Designing a minibinder for an Actinomadura trehalase-like domain

A phenylalanine on a strand marked the site, with leucines, tyrosines and tryptophans nearby and charged residues in the surrounding loops. It belonged to the target, a trehalase-like N-terminal domain-containing protein from Actinomadura. All the structures and outcomes described here were computed, so they are plausible predictions that no measurement has verified.

Target sequence: MVNDPGGPYSMPKALRDYAFIADGERGVLVGPHGEFAWMCFPHWDSAPAFASLLGGPGSYLVQPVSERFVWGGYYADRGLVWNSRWVTGEGSIVECREALARPARRDRAVLLRRCRAPPGCPRCSTFSPAAPGCTASTTTTRPGRPTAAAP

The starting binder, a helical protein of 79 residues: HPEELERRLQILKIIAIMIYVAKNQHGYDPEIIKRLIEGFRDFAKRKGISKKQIKEYFRENSEAPEELIKVLDEVLKDQ

A model of the two together, with the target as the first chain:
């Protein structure tokens, strides 16, 4: 295994490997492994709530538990929505539809990740912003399962 | 102070990355790109940071600075 001391979160390697979504007051860089890598809060010039892009504090990560996956995705809604897609080494596909909630508020940011994962394909999530006023809604649905017990 | 200048240049680099990422996606909302460009210009002006300082920082602190310098040249074309 090759360990890069700089890591993907300490300095950008390829700019095309990131996505960007915004709520009209601030924005967040997404990638390359499912982490919201940078967001200042509440303003563009404020301290970052997520700073892993430069090795700093704050994280919001959703990814499959699998040891091997490829991350990518595509935009919707003219760039306001990003759809993360992981293909695992086992061949499973996990998808998350991601956005900042609108309308934007100066004192609060709500980060939304609505995921679909196949049965038996676990994912992990962490949310630890470095600033108060950021909240997250991370949900997961199971495709193709007709159940009356779903919340 | 040199630490404060470094922090401001880091912020400008990140905004330039955001502009690059948004501009290189088909169908991205041009109003979002416009707001990012305006934010870049306003921040640099309010903090007294010149195009020369930003360009030098991008060259020294990016593995592939060419893309960021193209953004900078477009955003601050009149400097």
């Amino acid at each position: 295994m090759v360990n890069d001391p700089g890591g993907p979160y300490s300095m950008p390697k390829a700019l095309r490997d990131y996505a960007f979504i915004a709520d009209g007051e601030r924005g967040v860089l997404v990638g390359p492994h499912g982490e919201f890598a940078w967001m200042c809060f509440p303003h563009w010039d404020s301290a970052p709530a997520f700073a892993s892009l430069l090795g700093g504090p704050g994280s919001y990560l959703v990814q499959p538990v699998s040891e091997r996956f490829v991350w990518g995705g595509y935009y919707a809604d003219r760039g306001l929505v990003w759809n993360s897609r992981w293909v695992t080494g086992e061949g499973s596909i996990v998808e998350c539809r991601e956005a900042l909630a609108r309308p934007a508020r100066r004192d609060r940011a709500v980060l939304l990740r609505r995921c679909r994962a196949p049965p038996g394909c676990p994912r992990c999530s962490t949310f630890s912003p470095a600033a108060p006023g950021c909240t997250a809604s991370t949900t997961t649905t199971r495709p193709g399962r007709p159940t009356a017990a779903a919340p | 102070h040199p630490e404060e200048l470094e922090r401001r240049l880091q912020i400008l680099k990140i905004i330039a990355i955001m502009i690059y990422v948004a501009k290189n996606q088909h169908g991205y909302d041009p109003e979002i790109i416009k707001r990012l460009i305006e934010g870049f210009r306003d921040f640099a002006k309010r903090k007294g940071i010149s195009k020369k300082q930003i360009k030098e920082y991008f060259r020294e602190n990016s593995e592939a600075p060419e893309e960021l310098i193209k953004v900078l040249d477009e955003v601050l074309k009149d400097q």

The binder's first helix laid I14, I17, M18 and V21 across a hydrophobic surface that included the target's L15, F20, L29 and W38. The following loop reached the target's Y75, R78 and G79, and the second helix ran past its F20 and D45.

The first design combined Q10R and I32L. The binder's Q10 had rested against the target's L54, while I32, in the second helix, had only grazed the target's F20, A22, R78 and L80. Engagement with the target likely faded, and the starting design was kept. The variant could not be placed reliably, so its contacts could not say whether the added charge or the altered branching was responsible.

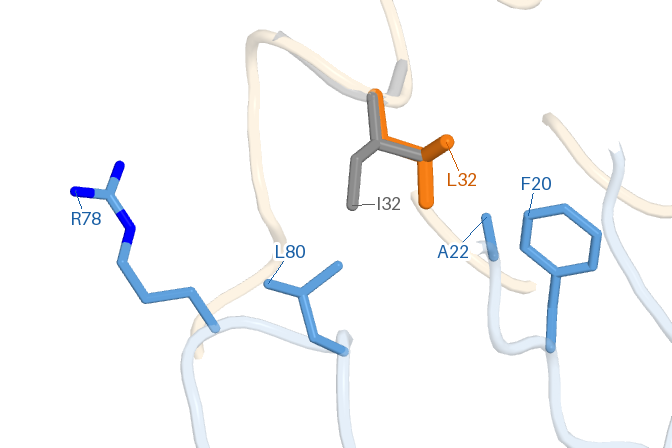
I32L laid onto the earlier design's pose, with the old side chain gray, the new one orange and the target's F20, A22, R78 and L80 blue. In every panel, a dashed line is a polar contact in that particular model; the text goes by what most predictions agree on, which may be fewer bonds.

G39A added a methyl group to the second helix, where the glycine had made no lasting contact. Were it adopted, the prediction ran, the target would be held about as tightly as before. The alanine did reach the target's W44, but the binder's D42 also came close to the target's D45, and repulsion between those acids may have offset a small hydrophobic gain. The starting design stayed.

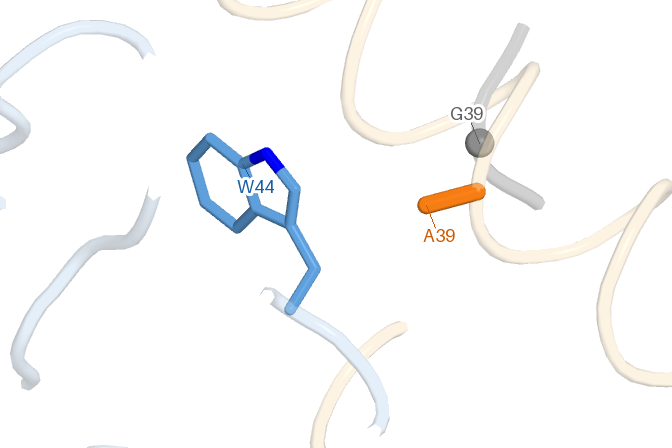
G39A beside the target's W44.

Next came V21A with R46Q. The binder's V21 had nestled against the target's Y18, A19 and F20, and R46 had formed a salt bridge with the target's D45. The computed outcome was a loss of binding, and the pair was dropped. No dependable pose emerged. Shrinking a hydrophobic side chain and removing a charge partner could each have been costly.

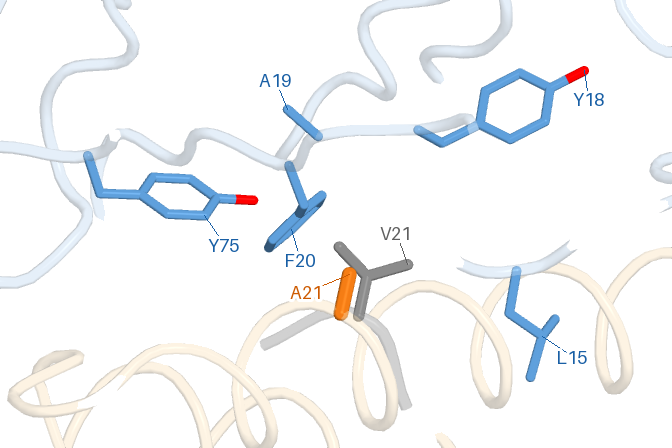
V21A among the target's L15, Y18, A19, F20 and Y75.

Q10H and Q25E replaced two binder glutamines, which had touched the target's L54 and Y75 respectively. Computationally, this variant probably bound less favorably than the starting design, which remained the best so far. Its position on the target was uncertain, leaving no contacts to explain the result.

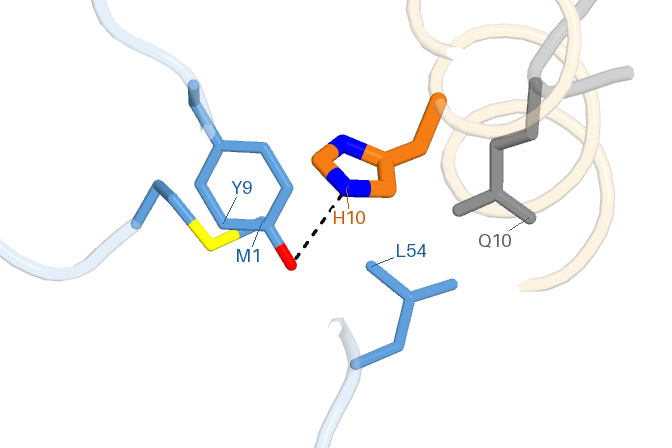
Q10H near the target's M1, Y9 and L54.

E63W and E67L exchanged two acids for hydrophobic residues. The binder's E63, in a loop, had lain against the target's K13, and E67, in the fourth helix, had just brushed the target's L15. Predicted affinity turned out lower, and neither replacement was kept. There was no trustworthy pose to inspect, though losing negative charge near the target's K13 may have contributed.

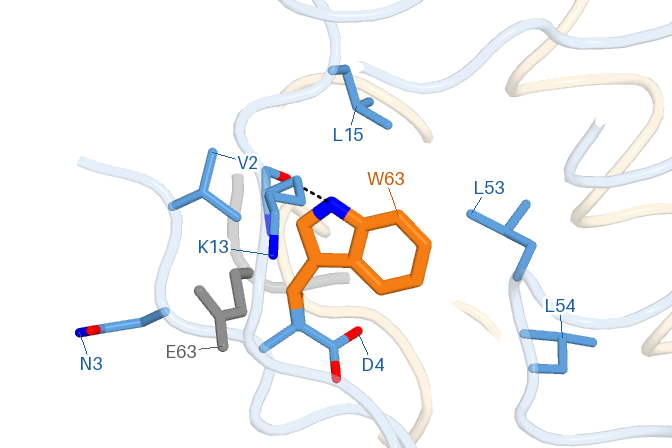
E63W with target residues including K13, L15, L53 and L54.

Another design joined Y28L to E67D. In contrast to E67's glancing contact, the binder's Y28 had fitted against the target's F20, Y75 and G79 and hydrogen-bonded to the backbone of F20 and G79. By the model's reckoning this was a weaker binder than the starting design, and it was set aside. The pose was unresolved. Leucine has neither the ring nor the hydroxyl of tyrosine, a plausible cause, although a share for E67D could not be excluded.

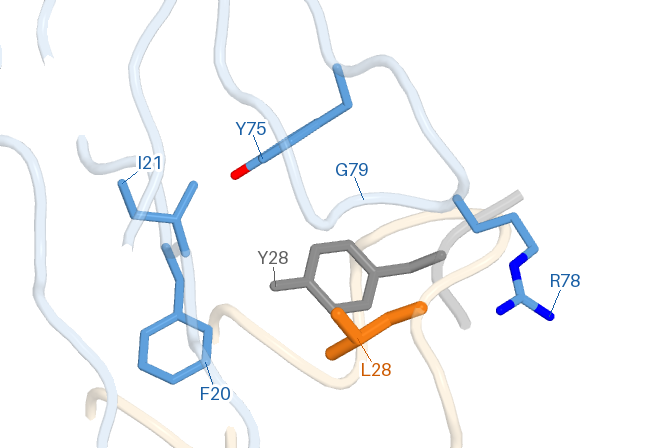
Y28L near the target's F20, I21, Y75, R78 and G79.

G39A then returned alongside A64D, in a binder loop. Neither original residue had held a steady contact. Engagement with the target likely intensified, and this became the best design so far. A39 again met the target's W44, while D64 found no consistent partner. Since G39A alone had made no real difference, the gain seemed to require the aspartate, by itself or in combination, for reasons the contacts did not reveal.

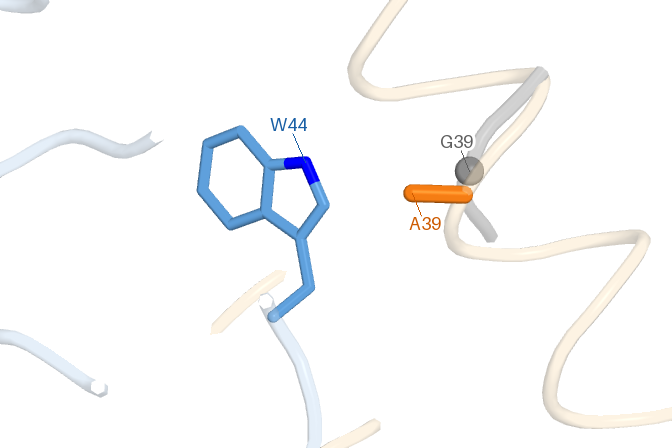
G39A, made together with A64D, beside the target's W44.

On that background, V21K and A39L lengthened two binder side chains, the valine against the target's Y18, A19 and F20 and the alanine against its W44. With both adopted, the target was expected to be held far more weakly, so they went no further. K21 hydrogen-bonded to the backbone of the target's L15 and Y18, and L39 touched its W44 and D45. Some contacts appeared elsewhere, but the binder's Y28 lost the target's Y75 and its hydrogen bond to G79. Burying a charge among aromatic rings, or wedging in a larger residue at 39, may have shifted the binder.

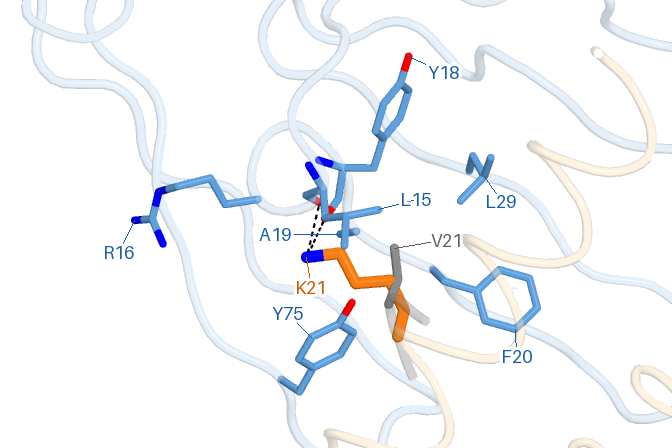
V21K with target residues including L15, Y18 and F20.

V21L changed the same valine alone, at its seat on the target's Y18, A19 and F20. The predicted outcome was a gain in binding, and the leucine was carried forward. It lay against the target's Y18 and F20, and the binder's I32 now settled onto F20 as well. One more carbon, with no charge, probably filled this hydrophobic recess more snugly.

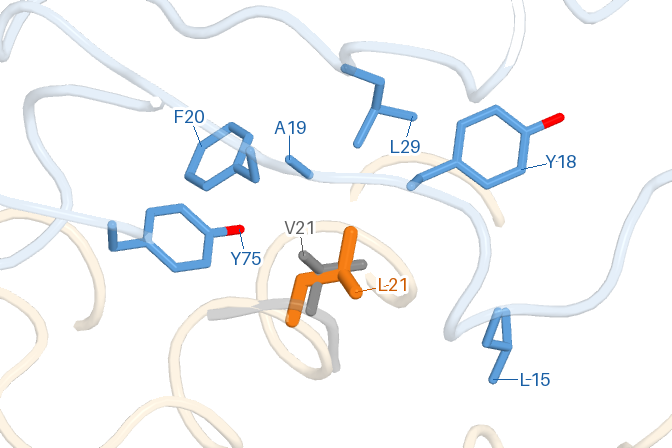
V21L among the target's L15, Y18, A19, F20, L29 and Y75.

L21F and R46E altered the leucine touching the target's Y18 and F20 and the arginine paired with its D45. Computationally, the variant bound much less favorably than the best design so far and was discarded. It had no convincing pose. A rigid ring may have overfilled the recess, and glutamate would have set like charges together where the salt bridge had been, but the two effects could not be separated.

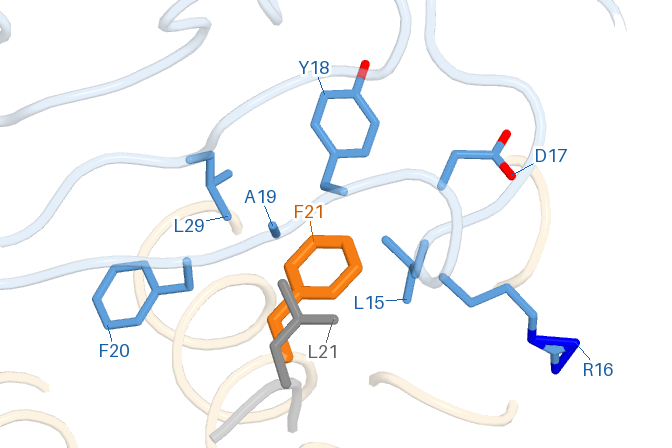
L21F with target residues including L15, Y18, F20 and L29.

M18A was tried with E67L. The binder's M18 had stretched among the target's F20, L29 and W44, whereas E67 still only skimmed its L15. Modelled affinity turned out far lower, and both were rejected. L67 made fuller contact with the target's L15, but A18 reached only F20, and the binder's Y28 no longer lay against that ring. Shortening the methionine probably left a central hollow for which a contact at the rim could not compensate.

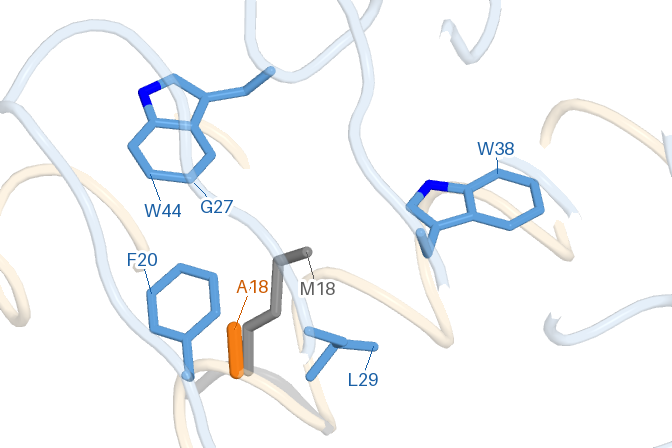
M18A among the target's F20, G27, L29, W38 and W44.

Q10M, made alone, replaced the binder glutamine that leaned on the target's L54. By the model's reckoning it gave a much weaker binder than the best design so far, so glutamine stayed. Methionine still touched L54, yet farther away the binder's Y28 lost the target's Y75, and I32 lost the target's F20. A change at this end of the helix may have disturbed the seating of the whole binder, though the local contact did not show how.

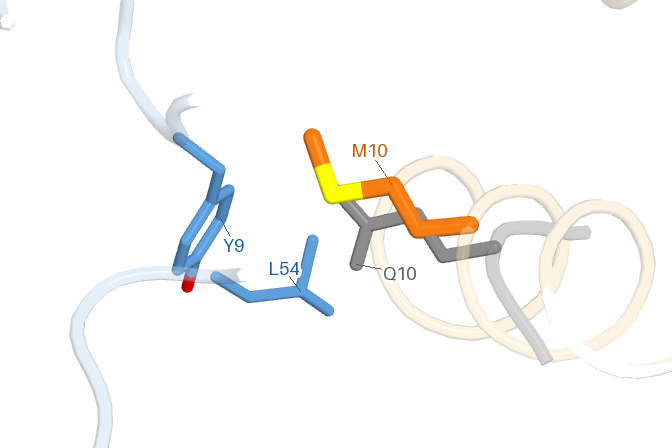
Q10M beside the target's Y9 and L54.

E63H changed a loop glutamate that by now made only slight contact with the target's K13 and A14. Engagement likely remained steady, and the replacement was not taken up. The histidine had no regular partner on the target, suggesting that this position contributed little in the current pose.

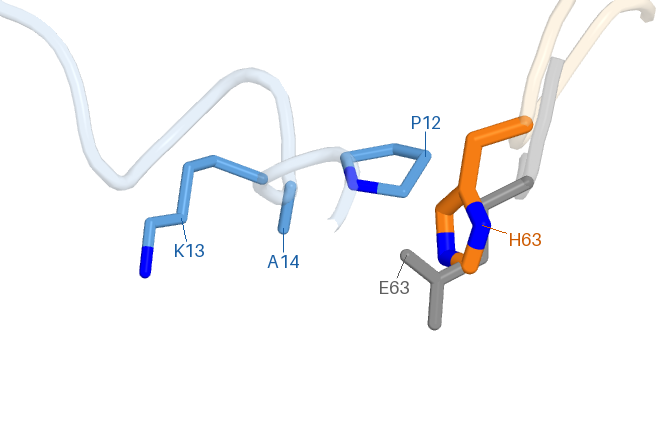
E63H near the target's P12, K13 and A14.

I15V and R35K followed. The binder's I15 had scarcely reached the target's W44, while R35 had lain against the target's G24, hydrogen-bonded to its backbone and formed a salt bridge with E25. Had the pair been adopted, the target would have been held about equally tightly, according to the prediction, so the best design so far stood. V15 still grazed W44, and K35 kept only the hydrogen bond. The salt bridge was perhaps worth little, as is common where water competes for the charges.

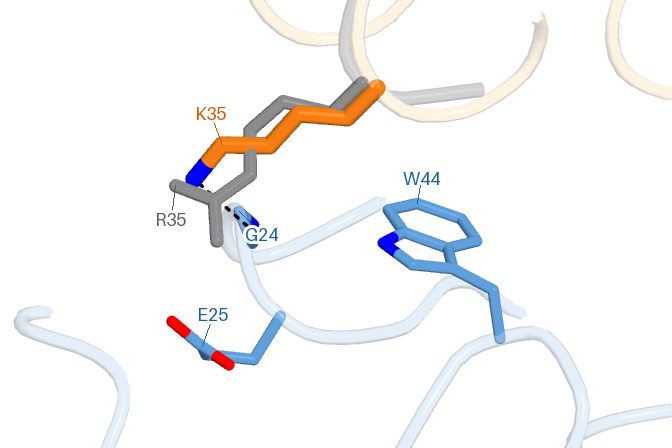
R35K with the target's G24, E25 and W44.

Y20E replaced a tyrosine in the binder's first helix that had touched the target's L15 and hydrogen-bonded to its R16. The computed outcome was no real change in binding, and tyrosine was retained. The glutamate formed a salt bridge with R16, and the binder's Q10, K13 and I14 picked up the target's M11. Meanwhile the binder's I17 and L68 lost the target's L29 and L15 respectively, so gains and losses appeared to cancel.

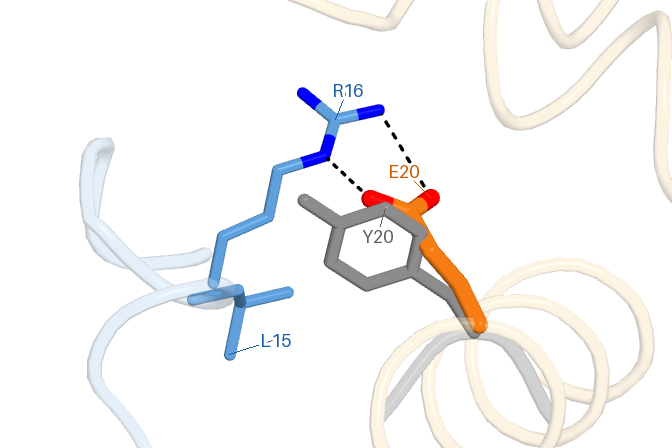
Y20E beside the target's L15 and R16.

L36A and V75A trimmed two hydrophobic residues. The binder's L36, in the second helix, had contacted the target's F20 and W44, and V75, in the fourth, had had no stable target contact. Computationally, the variant bound more favorably than the best design so far and took its place. A36 touched only W44, while the binder's M18 gained the target's G27 and V28. Less bulk at 36 may have let the methionine settle deeper, although neither replacement was tested alone.

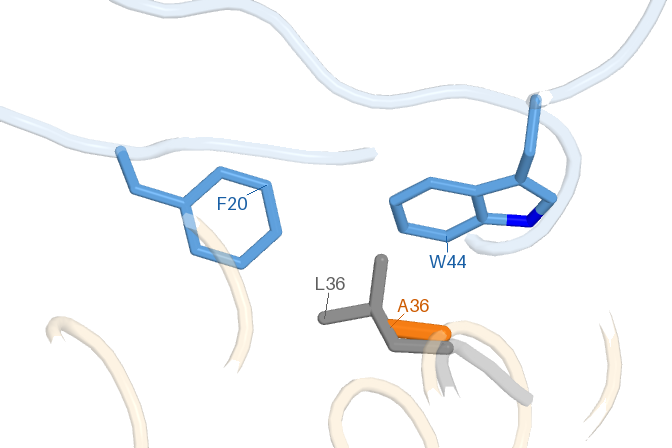
L36A beside the target's F20 and W44.

Q10L and Y28W were then made together. The glutamine had rested on the target's L54, and the tyrosine had sat among the target's F20, Y75 and G79 with its hydrogen bonds intact. Predicted affinity turned out far lower, and the pair was abandoned. No reliable placement was found. Tryptophan probably could not reproduce the tyrosine's bonding geometry, but the earlier Q10M result made the leucine a suspect too.

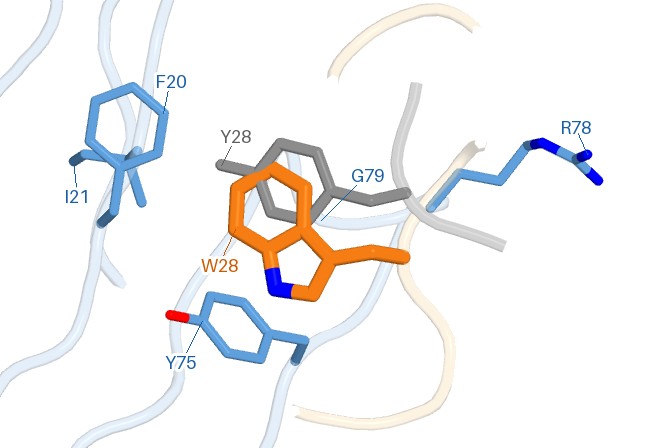
Y28W near the target's F20, I21, Y75, R78 and G79.

Y28E changed that tyrosine alone, where it had joined the target's F20, Y75 and G79. By the model's reckoning this was a far weaker binder than the best design so far, and it was not kept. E28 merely brushed the target's L80. The binder's Q25 found hydrogen bonds to the target's Y18 backbone and Y75, and D29 paired with the target's R102, but D29 also let go of the target's R78, and M18 lost the target's V28. The tyrosine apparently anchored the loop in a way these new polar contacts could not replace.

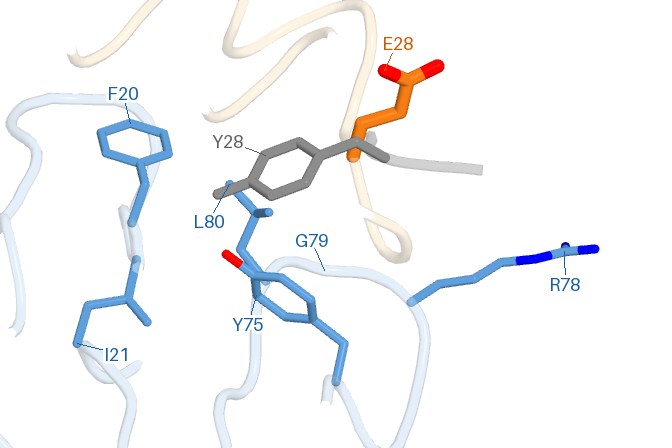
Y28E with target residues including F20, Y75, R78, G79 and L80.

The best design overall carried V21L, L36A, G39A, A64D and V75A. It was predicted to bind far better than the starting design, and its interface was modelled with confidence.

Its sequence: HPEELERRLQILKIIAIMIYLAKNQHGYDPEIIKRAIEAFRDFAKRKGISKKQIKEYFRENSEDPEELIKVLDEALKDQ

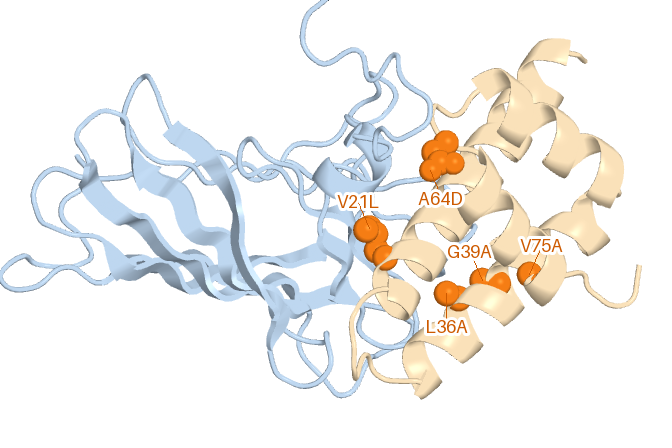
The whole final complex, with the target pale blue, the binder pale orange and the side chains that differ from the start as orange spheres.

The predictions favored a binder that surrounded the target's F20 with closely fitted hydrophobic side chains. In the first helix, that meant a long, flexible methionine at 18 and leucine in preference to valine at 21, with I11, I14 and I17 covering the target's W38, L53, L54 and L15. In the loop, it meant tyrosine at 28, supplying both a ring and hydrogen bonds to the target's backbone, with D29 alongside against the target's R78. In the second helix, I32 met the target's F20, alanines at 36 and 39 faced its W44, and R46 paired with its D45, though the support for these choices came from paired replacements.

The predictions argued most directly against methionine in place of the binder's Q10 and glutamate in place of Y28. Paired designs also cautioned against shortening M18, putting alanine, lysine or phenylalanine at 21, using leucine or tryptophan at 28, and removing the positive charge at 46. The binder's positions 15, 20 and 35 tolerated the replacements tried, as 63 did histidine, so the computed interface left some freedom there while favoring a close fit around the target's phenylalanine.